The target was a glutaredoxin family protein from the Bacillus cereus group. Its binding site combined a helical face with neighboring loops and the edge of a strand.

Target sequence: MQQEVILYGSDTCHYCVLGKKWLQDNNINYTMKDLTEQKYQEEFNQFQANGIPLFIIKNLDNQTVQRIVGFNRERLEKAFTL

Starting nanobody: QVQLVESGGGLVQAGGSLRLSCAASRSTLSDYSIGWYRQAPGKQRELVADIETDGITYYADSVKGRFTIARDNAKNTAYLQMNSLKPEDTAVYYCNAALQYSFGKSLWGQGTQVTVSS

Predicted starting complex, target first:
Amino acid sequence: MQQEVILYGSDTCHYCVLGKKWLQDNNINYTMKDLTEQKYQEEFNQFQANGIPLFIIKNLDNQTVQRIVGFNRERLEKAFTL
Amino acid sequence: QVQLVESGGGLVQAGGSLRLSCAASRSTLSDYSIGWYRQAPGKQRELVADIETDGITYYADSVKGRFTIARDNAKNTAYLQMNSLKPEDTAVYYCNAALQYSFGKSLWGQGTQVTVSS
């Protein structure tokens, strides 16, 4: 499956740190969009999410997008068919 | 106010062991993910170990098999057992307590120094 994974968060956010570690441990390539940068804060606000980390998982084969708010191992495992 | 207090740091020879404790006043830790971070001089702070509310743990690769995190919710305390210590484990160790959906806000302790001599 071809996919694009974006993580909105910060390195001072504990669950963001866990999320990054989880992605790295599962060999999932991702782009970190650090909310300390104003341009990424503006992008993040458009999602109206109720927390961080925010995972945006784009399936490039069928052009669907899944959004996962917070570090939830079960939802992440299902999203990546793990 | 809620405070996290670390204890158990100190000076130890390589190959030795230390047990760090993290206790909370005025707040129940059972609802929190508890993490231990460390920061050596000139380096970025790094997550060393984490224990979730359901008991699932994570460890940095550099400490797997040597460090064990545990929580005792009845004592409102978390522990980091550090075995087979190496000079590169020398750092200030910080306890962190976090809730999901807090936009990244955490409770932090003030840190405890661990120094491992060769």
């Amino acid at each position: 499956m071809q996919q694009e994974v974006i993580l909105y968060g910060s390195d001072t956010c504990h669950y963001c740190v866990l999320g990054k570690k989880w992605l790295q441990d599962n060999n999932i390539n991702y782009t970190m969009k650090d909310l300390t940068e104003q341009k990424y804060q503006e992008e993040f606000n458009q999602f109206q999410a109720n927390g961080i980390p925010l995972f945006i998982i784009k399936n490039l084969d069928n052009q669907t997008v899944q959004r996962i708010v917070g570090f939830n191992r079960e939802r992440l495992e299902k999203a990546f068919t793990l | 106010q809620v405070q996290l207090v670390e204890s158990g740091g100190g000076l130890v020879q390589a190959g030795g062991s230390l047990r760090l404790s993290c206790a909370a006043s005025r707040s129940t830790l059972s609802d929190y993910s508890i993490g231990w971070y460390r920061q050596a001089p000139g380096k970025q702070r790094e997550l060393v170990a984490d224990i979730e509310t359901d008991g699932i743990t994570y460890y940095a690769d550099s400490v797997k098999g040597r460090f064990t995190i545990a929580r005792d919710n009845a004592k409102n305390t978390a522990y980091l057992q550090m075995n087979s210590l190496k000079p590169e484990d020398t750092a200030v160790y910080y306890c962190n307590a976090a809730l999901q959906y807090s936009f990244g806000k955490s409770l932090w302790g003030q840190g405890t120094q661990v120094t491992v001599s060769s």

The helices contributed target residues H14, Y15, V17, L18, K21, D25, F44 and R73, the strand V69, and the loops T12, C13, A49 to I52, G70 and F71. Numbering ran sequentially along each chain, with no antibody scheme. All structures, gains, losses and neutral effects here were computed, not measured. Every replacement was in the nanobody, and each mutant was compared with the template, the best design up to that point.

The first mutant was A98N+F103W, in CDR3. A98 had rested against target H14 and Y15, and F103 against target F44, N50 and G51. The pair was predicted to diminish binding sharply, and the model found no reliable pose. Both side chains grew, but the contacts did not explain the loss.

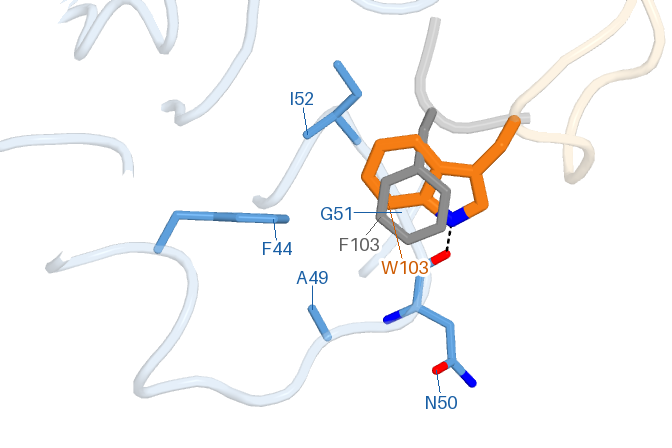
F103W near target F44, N50 and G51, with the old side chain in gray, the new one in orange and target residues in blue. In every panel, a dashed line is a polar contact in that particular model; the text follows the consensus of the predictions, so the two can differ.

Q100E changed a CDR3 glutamine that lay against target Y15, G70 and F71 and hydrogen-bonded to the F71 backbone. Predicted affinity decreased greatly, with no dependable placement of the nanobody. Glutamate has nearly the same shape but cannot donate a hydrogen bond, so it may have put an unsatisfied charge beside a backbone carbonyl.

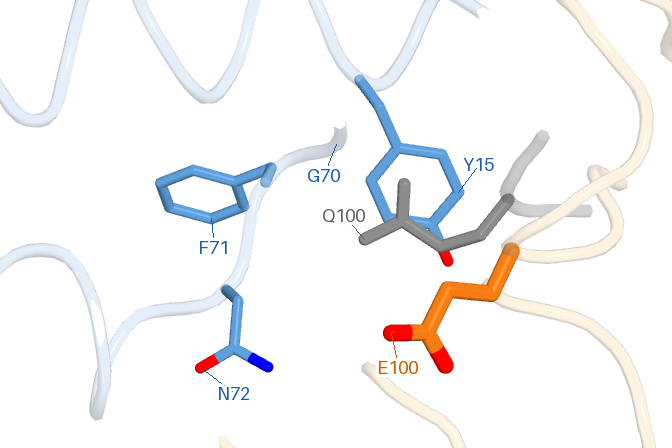
Q100E beside target Y15, G70 and F71.

G35N+D50Y+E52R+F103L spanned all three CDRs. G35 had grazed target H14, D50 had hydrogen-bonded to H14 and touched L18, and F103 had covered the N50 loop. E52 had bonded to target Y15 and formed a salt bridge with R73. The mutant was far less likely to bind, by the model, and its pose was uncertain. An arginine facing R73 was one plausible cause among several.

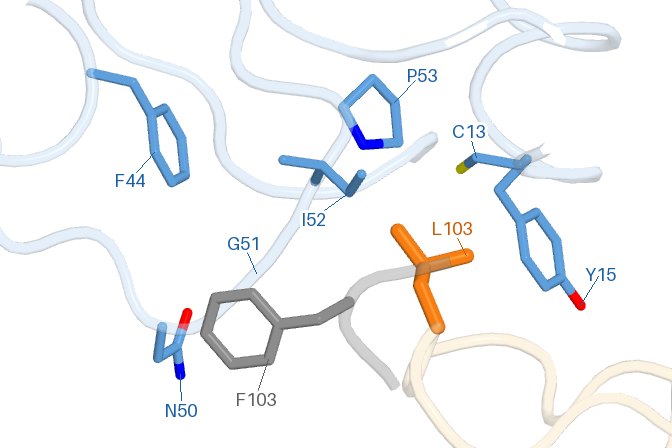
F103L, laid onto the template's pose, near target F44, N50 and G51.

In S33D+I56R+Y59F+A98N, S33 had hydrogen-bonded to target H14 and touched Y15, I56 had brushed R73, the Y59 backbone had bonded to K21, and A98 had contacted H14 and Y15. The set was computed to be favorable and became the template. D33 now hydrogen-bonded to Y15, N98 kept the alanine's partners, and Q100 gained a backbone bond to Y15. F59 had no steady contact, and R56 lay against R73 despite their like charges. Better anchoring of Y15 may have outweighed these costs, though no single replacement could be credited.

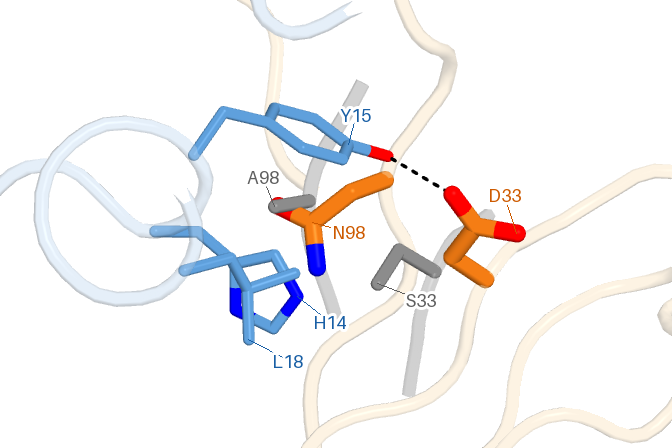
A98N and S33D around target H14, Y15 and L18.

D33T+F103L replaced the aspartate bonded to target Y15 and the phenylalanine that now lay over target N50, G51, V69 and G70. It was predicted to be strongly deleterious, and no convincing complex emerged. Threonine may have missed the bond to Y15, or leucine may have covered the loops less well than a flat ring.

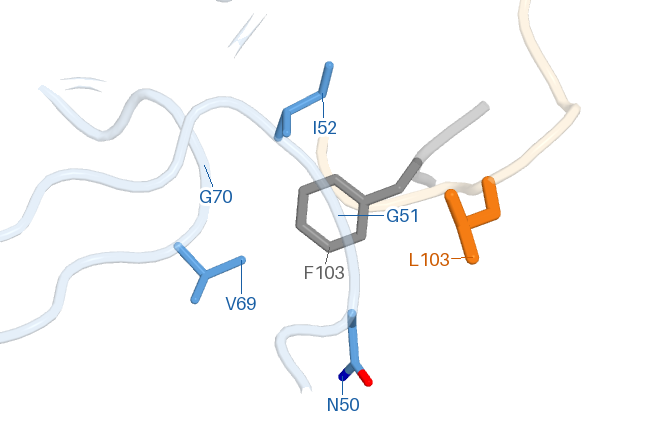
F103L, superposed on the template's pose, by target N50, G51, V69 and G70.

D50S+F103W altered the same phenylalanine, along with the aspartate that bonded to target H14 and touched L18. Predicted affinity increased, and both replacements were kept. S50 only skimmed H14 and L18, while W103 retained the phenylalanine's partners. The broader indole may have suited the exposed backbone of these glycine-containing loops. Both F103W and A98N were now in the template, so their earlier failure together evidently depended on the surrounding sequence.

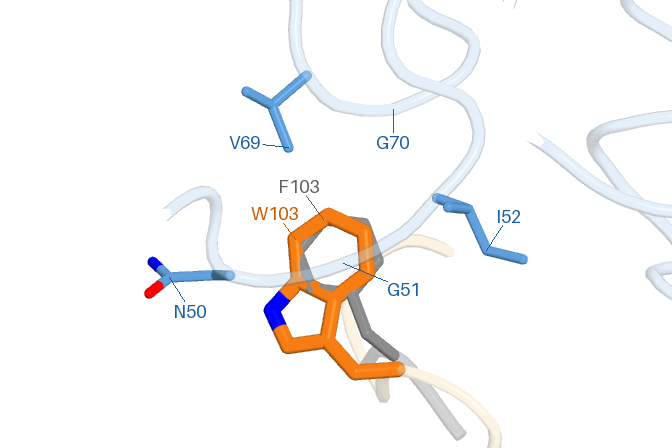
F103W against target N50, G51, V69 and G70.

R56K+L99T changed the arginine lying against target R73 and a leucine at the fringe of target Y15. The pair was computed to be highly unfavorable and gave no trustworthy pose. Lysine would keep the repulsion without arginine's flat, stackable end, and threonine might have reshaped CDR3, but these were guesses.

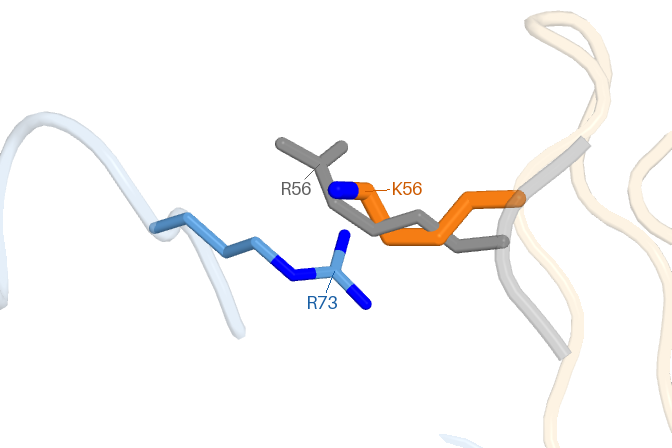
R56K next to target R73.

Next came G35T+Y101G. G35 had been in marginal contact with target H14, and Y101 had hydrogen-bonded to target N72. The model rated binding much less likely and could not place the nanobody with confidence. Glycine at 101 would remove a ring and loosen CDR3, while threonine at 35 could crowd H14.

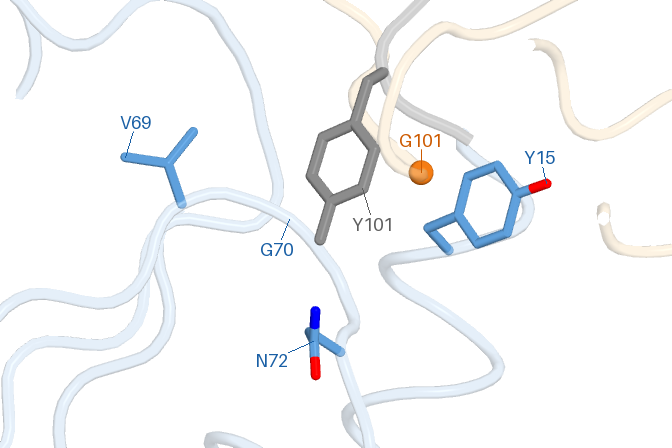
Y101G near target V69, G70 and N72.

Y58I replaced a CDR2 tyrosine that lay on the target helix at V17, L18 and K21. It was predicted to boost binding and was carried forward. I58 kept L18 and K21, framework Y37 reached V17, S50 hydrogen-bonded to H14, and the F59 backbone bonded to K21. The compact hydrophobic side chain probably let its neighbors settle against the helix. As the only change, it could be credited with the gain.

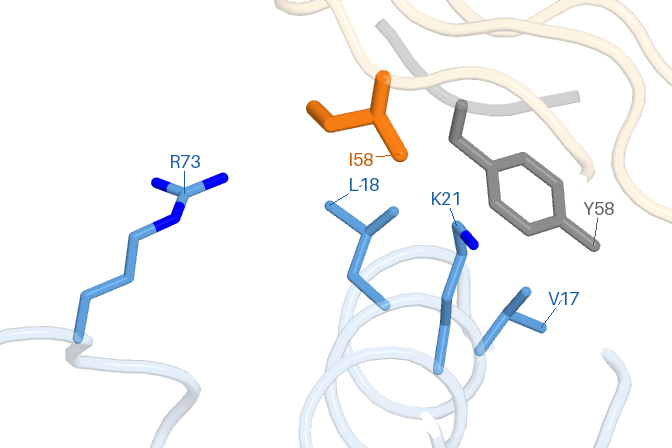
Y58I beside target V17, L18 and K21.

D33P changed the CDR1 aspartate that hydrogen-bonded to and rested against target Y15. Predicted affinity fell steeply, and the pose became unreliable. Proline offers no polar side chain to the tyrosine and restricts the backbone, and either effect could have been responsible.

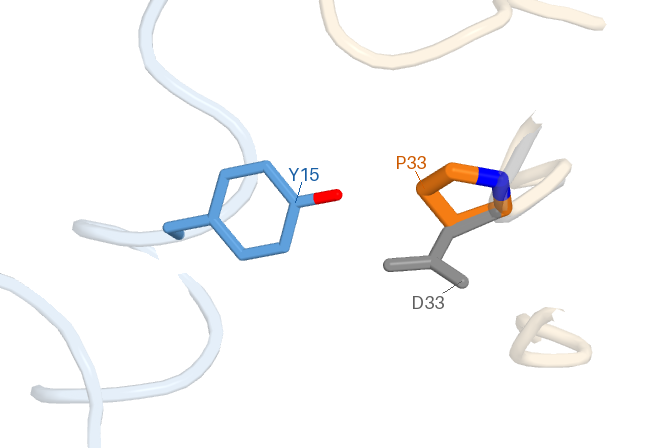
D33P, laid onto the template's pose, next to target Y15.

S50Q+E52Q+R56D+I58D reworked CDR2, where S50 had bonded to target H14, E52 had paired with R73, R56 had leaned on R73, and I58 had contacted L18 and K21. The combination was predicted to be severely deleterious, leaving no credible pose. D56 might have complemented R73, but the mutant also gave up the E52 salt bridge and put a charge beside hydrophobic L18.

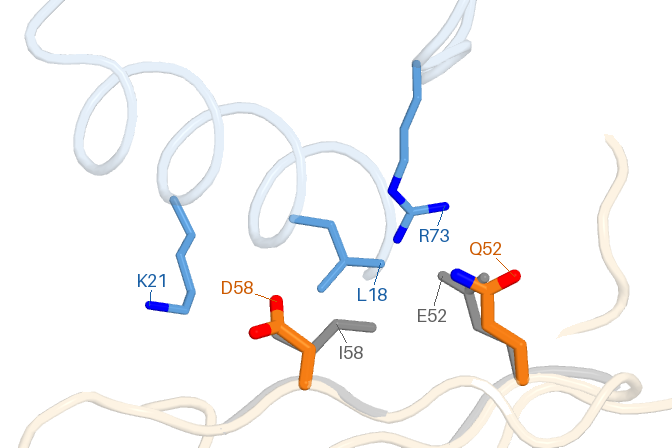
E52Q and I58D, superposed on the template's pose, near target L18, K21 and R73.

In L99F+Q100V+W103I+G104I, L99 had grazed target Y15, and G104 target T12 and C13. Q100 had bonded to Y15 and the F71 backbone, and W103 had covered target F44, N50 and G51. The mutant was predicted to diminish binding greatly and had no well-defined pose. Added hydrophobicity apparently could not substitute for the glutamine's amide, the aromatic ring or the glycine's flexibility.

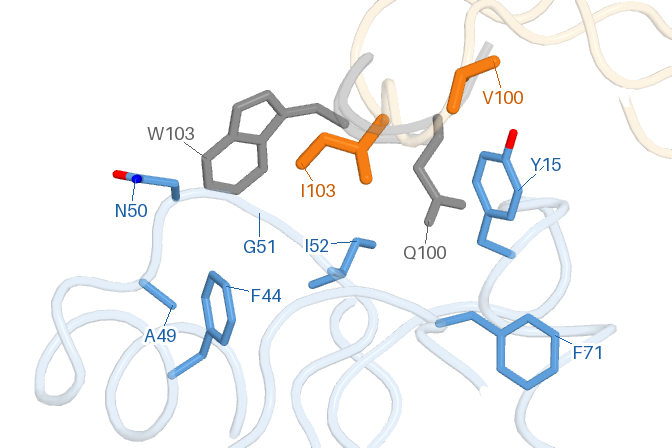
W103I and Q100V among target Y15, F44, N50, G51 and F71.

N96A+L99F+W103A+S106A again involved L99 and W103, plus N96 and S106, which had lightly touched target H14 and, for S106, T12. It was computed to be very unfavorable, with the binding mode unresolved. Losing the tryptophan's large surface was the most obvious suspect, although it was not tested alone.

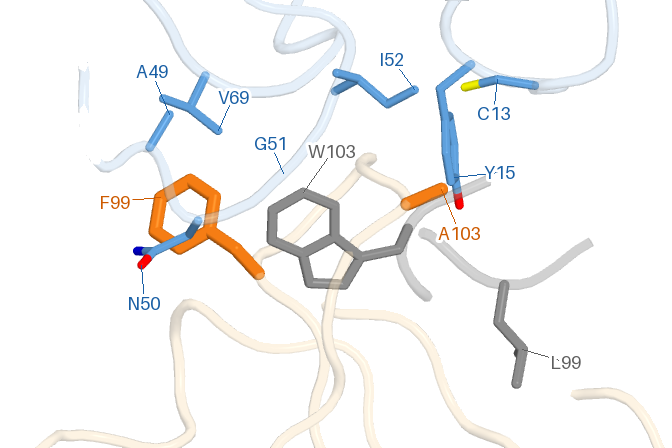
W103A and L99F near target Y15, N50 and G51.

D33L+E52Q replaced the acids that engaged target Y15 and R73, respectively. By the model, the mutant was far less likely to bind, and it lacked a reliable pose. Leucine cannot hydrogen-bond through its side chain and glutamine cannot form a salt bridge, so two polar anchors were probably weakened at once.

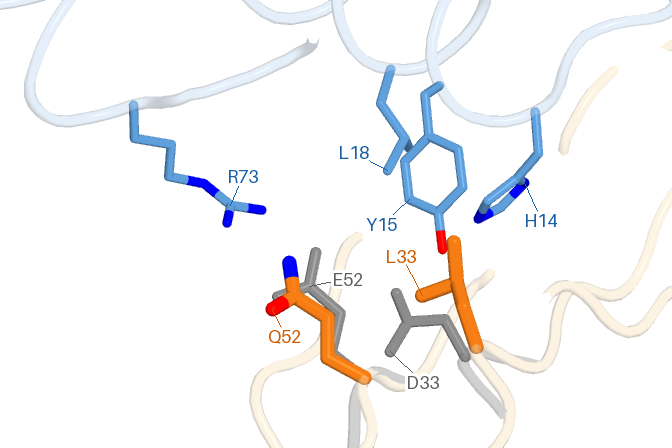
E52Q and D33L, laid onto the template's pose, by target Y15 and R73.

F59Y+N96Y+L99V+W103F changed the residue whose backbone bonded to target K21, two that skimmed target H14 and Y15, and the tryptophan on the N50 loop. Predicted affinity decreased markedly, though a pose was still obtained. Y96 bonded to the H14 backbone, F103 lay on N50, G51, I52 and V69, and Y101 gained G70 and F71. However, Y59 lost the K21 bond and N98 lost H14. The bulky Y96 may have displaced N98, but the contacts did not account for so large a drop.

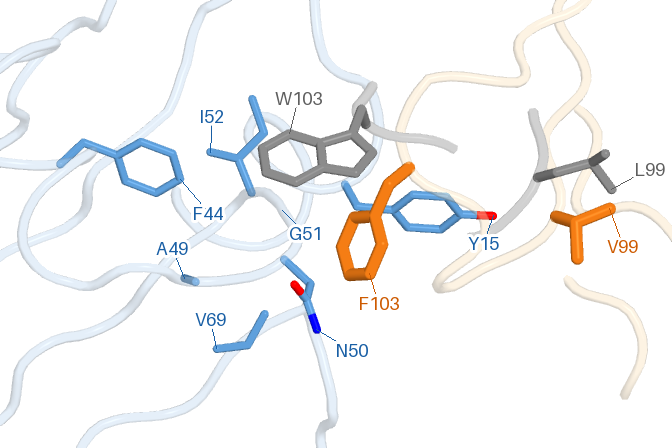
W103F and L99V near target Y15, N50, G51, I52 and V69.

S50D+R56F changed the serine bonded to target H14 and the arginine beside target R73. The pair was predicted to be beneficial and became the template. The restored D50 bonded to H14 and packed against H14 and L18. F56 lay against R73, which gained a salt bridge from nanobody D54. An aromatic ring can accommodate arginine's charge without repelling it, a likely contribution that was not isolated. The return of D50 also suggested that serine had not driven the earlier gain.

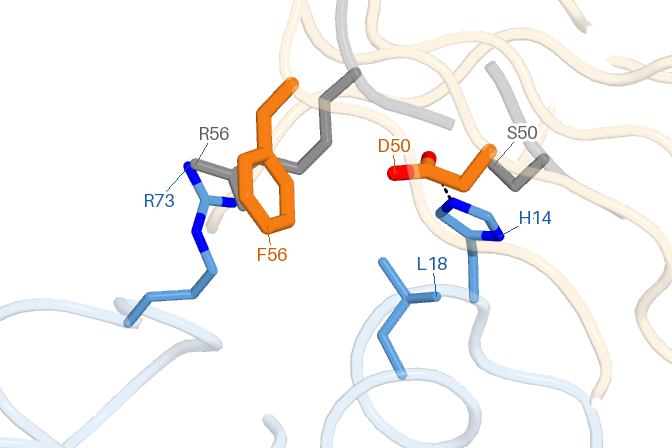
S50D and R56F with target H14, L18 and R73.

In F56E+N98G+L99P+Q100S, F56 had contacted target R73, N98 had rested on H14 and Y15 with a backbone bond to Y15, L99 had brushed Y15, and Q100 had engaged Y15 and F71. The set was predicted to weaken binding drastically, and no dependable pose was found. Adjacent glycine and proline could have distorted CDR3, and serine was probably too short to reach F71.

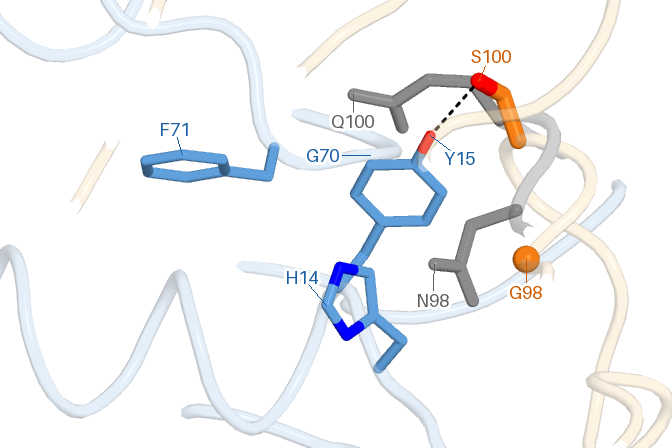
Q100S and N98G near target H14, Y15 and F71.

D33W+G35F replaced the aspartate bonded to target Y15 and the glycine at the edge of target H14. The model found this strongly unfavorable and left the pose in doubt. Two large rings probably crowded the space for H14 and Y15, besides removing the aspartate's bond.

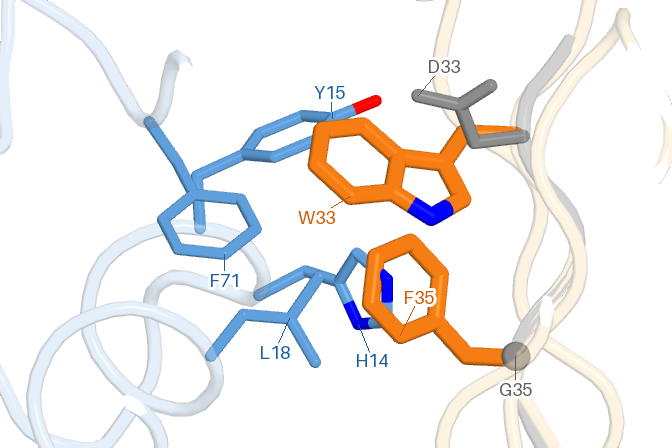
D33W and G35F, superposed on the template's pose, around target H14, Y15 and L18.

F59H changed a residue that met target K21 through a backbone hydrogen bond. It was predicted to be neutral, and the template stayed as it was. H59 made the same bond, consistent with a side chain that contributed little directly to the interface.

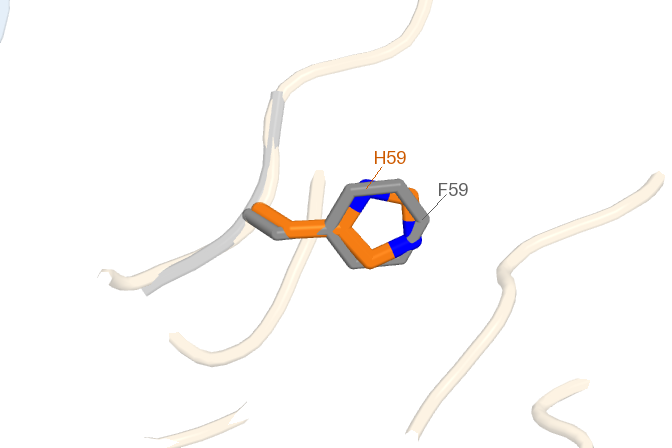
F59H, with no target residue close enough to be drawn.

The best design overall was therefore the template formed by S50D+R56F, which differed from the start by S33D+I56F+Y58I+Y59F+A98N+F103W. It had a confidently modelled interface and was predicted to bind far better than the starting nanobody.

Final nanobody: QVQLVESGGGLVQAGGSLRLSCAASRSTLSDYDIGWYRQAPGKQRELVADIETDGFTIFADSVKGRFTIARDNAKNTAYLQMNSLKPEDTAVYYCNANLQYSWGKSLWGQGTQVTVSS

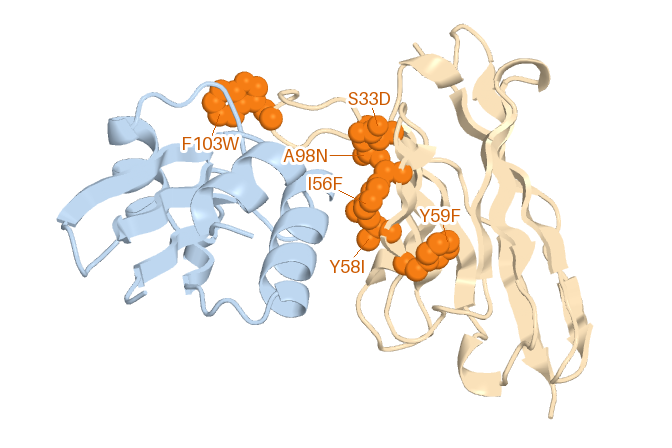
The whole final complex, with the target in pale blue, the nanobody in pale orange and side chains that differ from the start as orange spheres.

Taken together, the predictions favored a close, largely polar fit around target H14 and Y15. Nanobody Y37 and D50 hydrogen-bonded to H14, D33 bonded to Y15, and N98 rested against both, with serine also tolerated at 50. Glutamine at 100 linked Y15 to the F71 backbone. Target R73 was best met by the acids E52 and D54 with an aromatic ring at 56. The helical patch at V17, L18 and K21 suited the aliphatic L47 and I58, supported by the backbone of 59 and a salt bridge from D61 to K21. The loops favored aromatics, with W103 on F44, N50 and G51, and Y101 on V69.

The clearest things to avoid, by the model, were glutamate at 100 and proline at 33, each strongly deleterious alone. Enlarging G35, removing the charge at 52, replacing L99 and using a nonaromatic residue at 103 also accompanied large predicted losses, but only in combination with other replacements, so those warnings were less certain.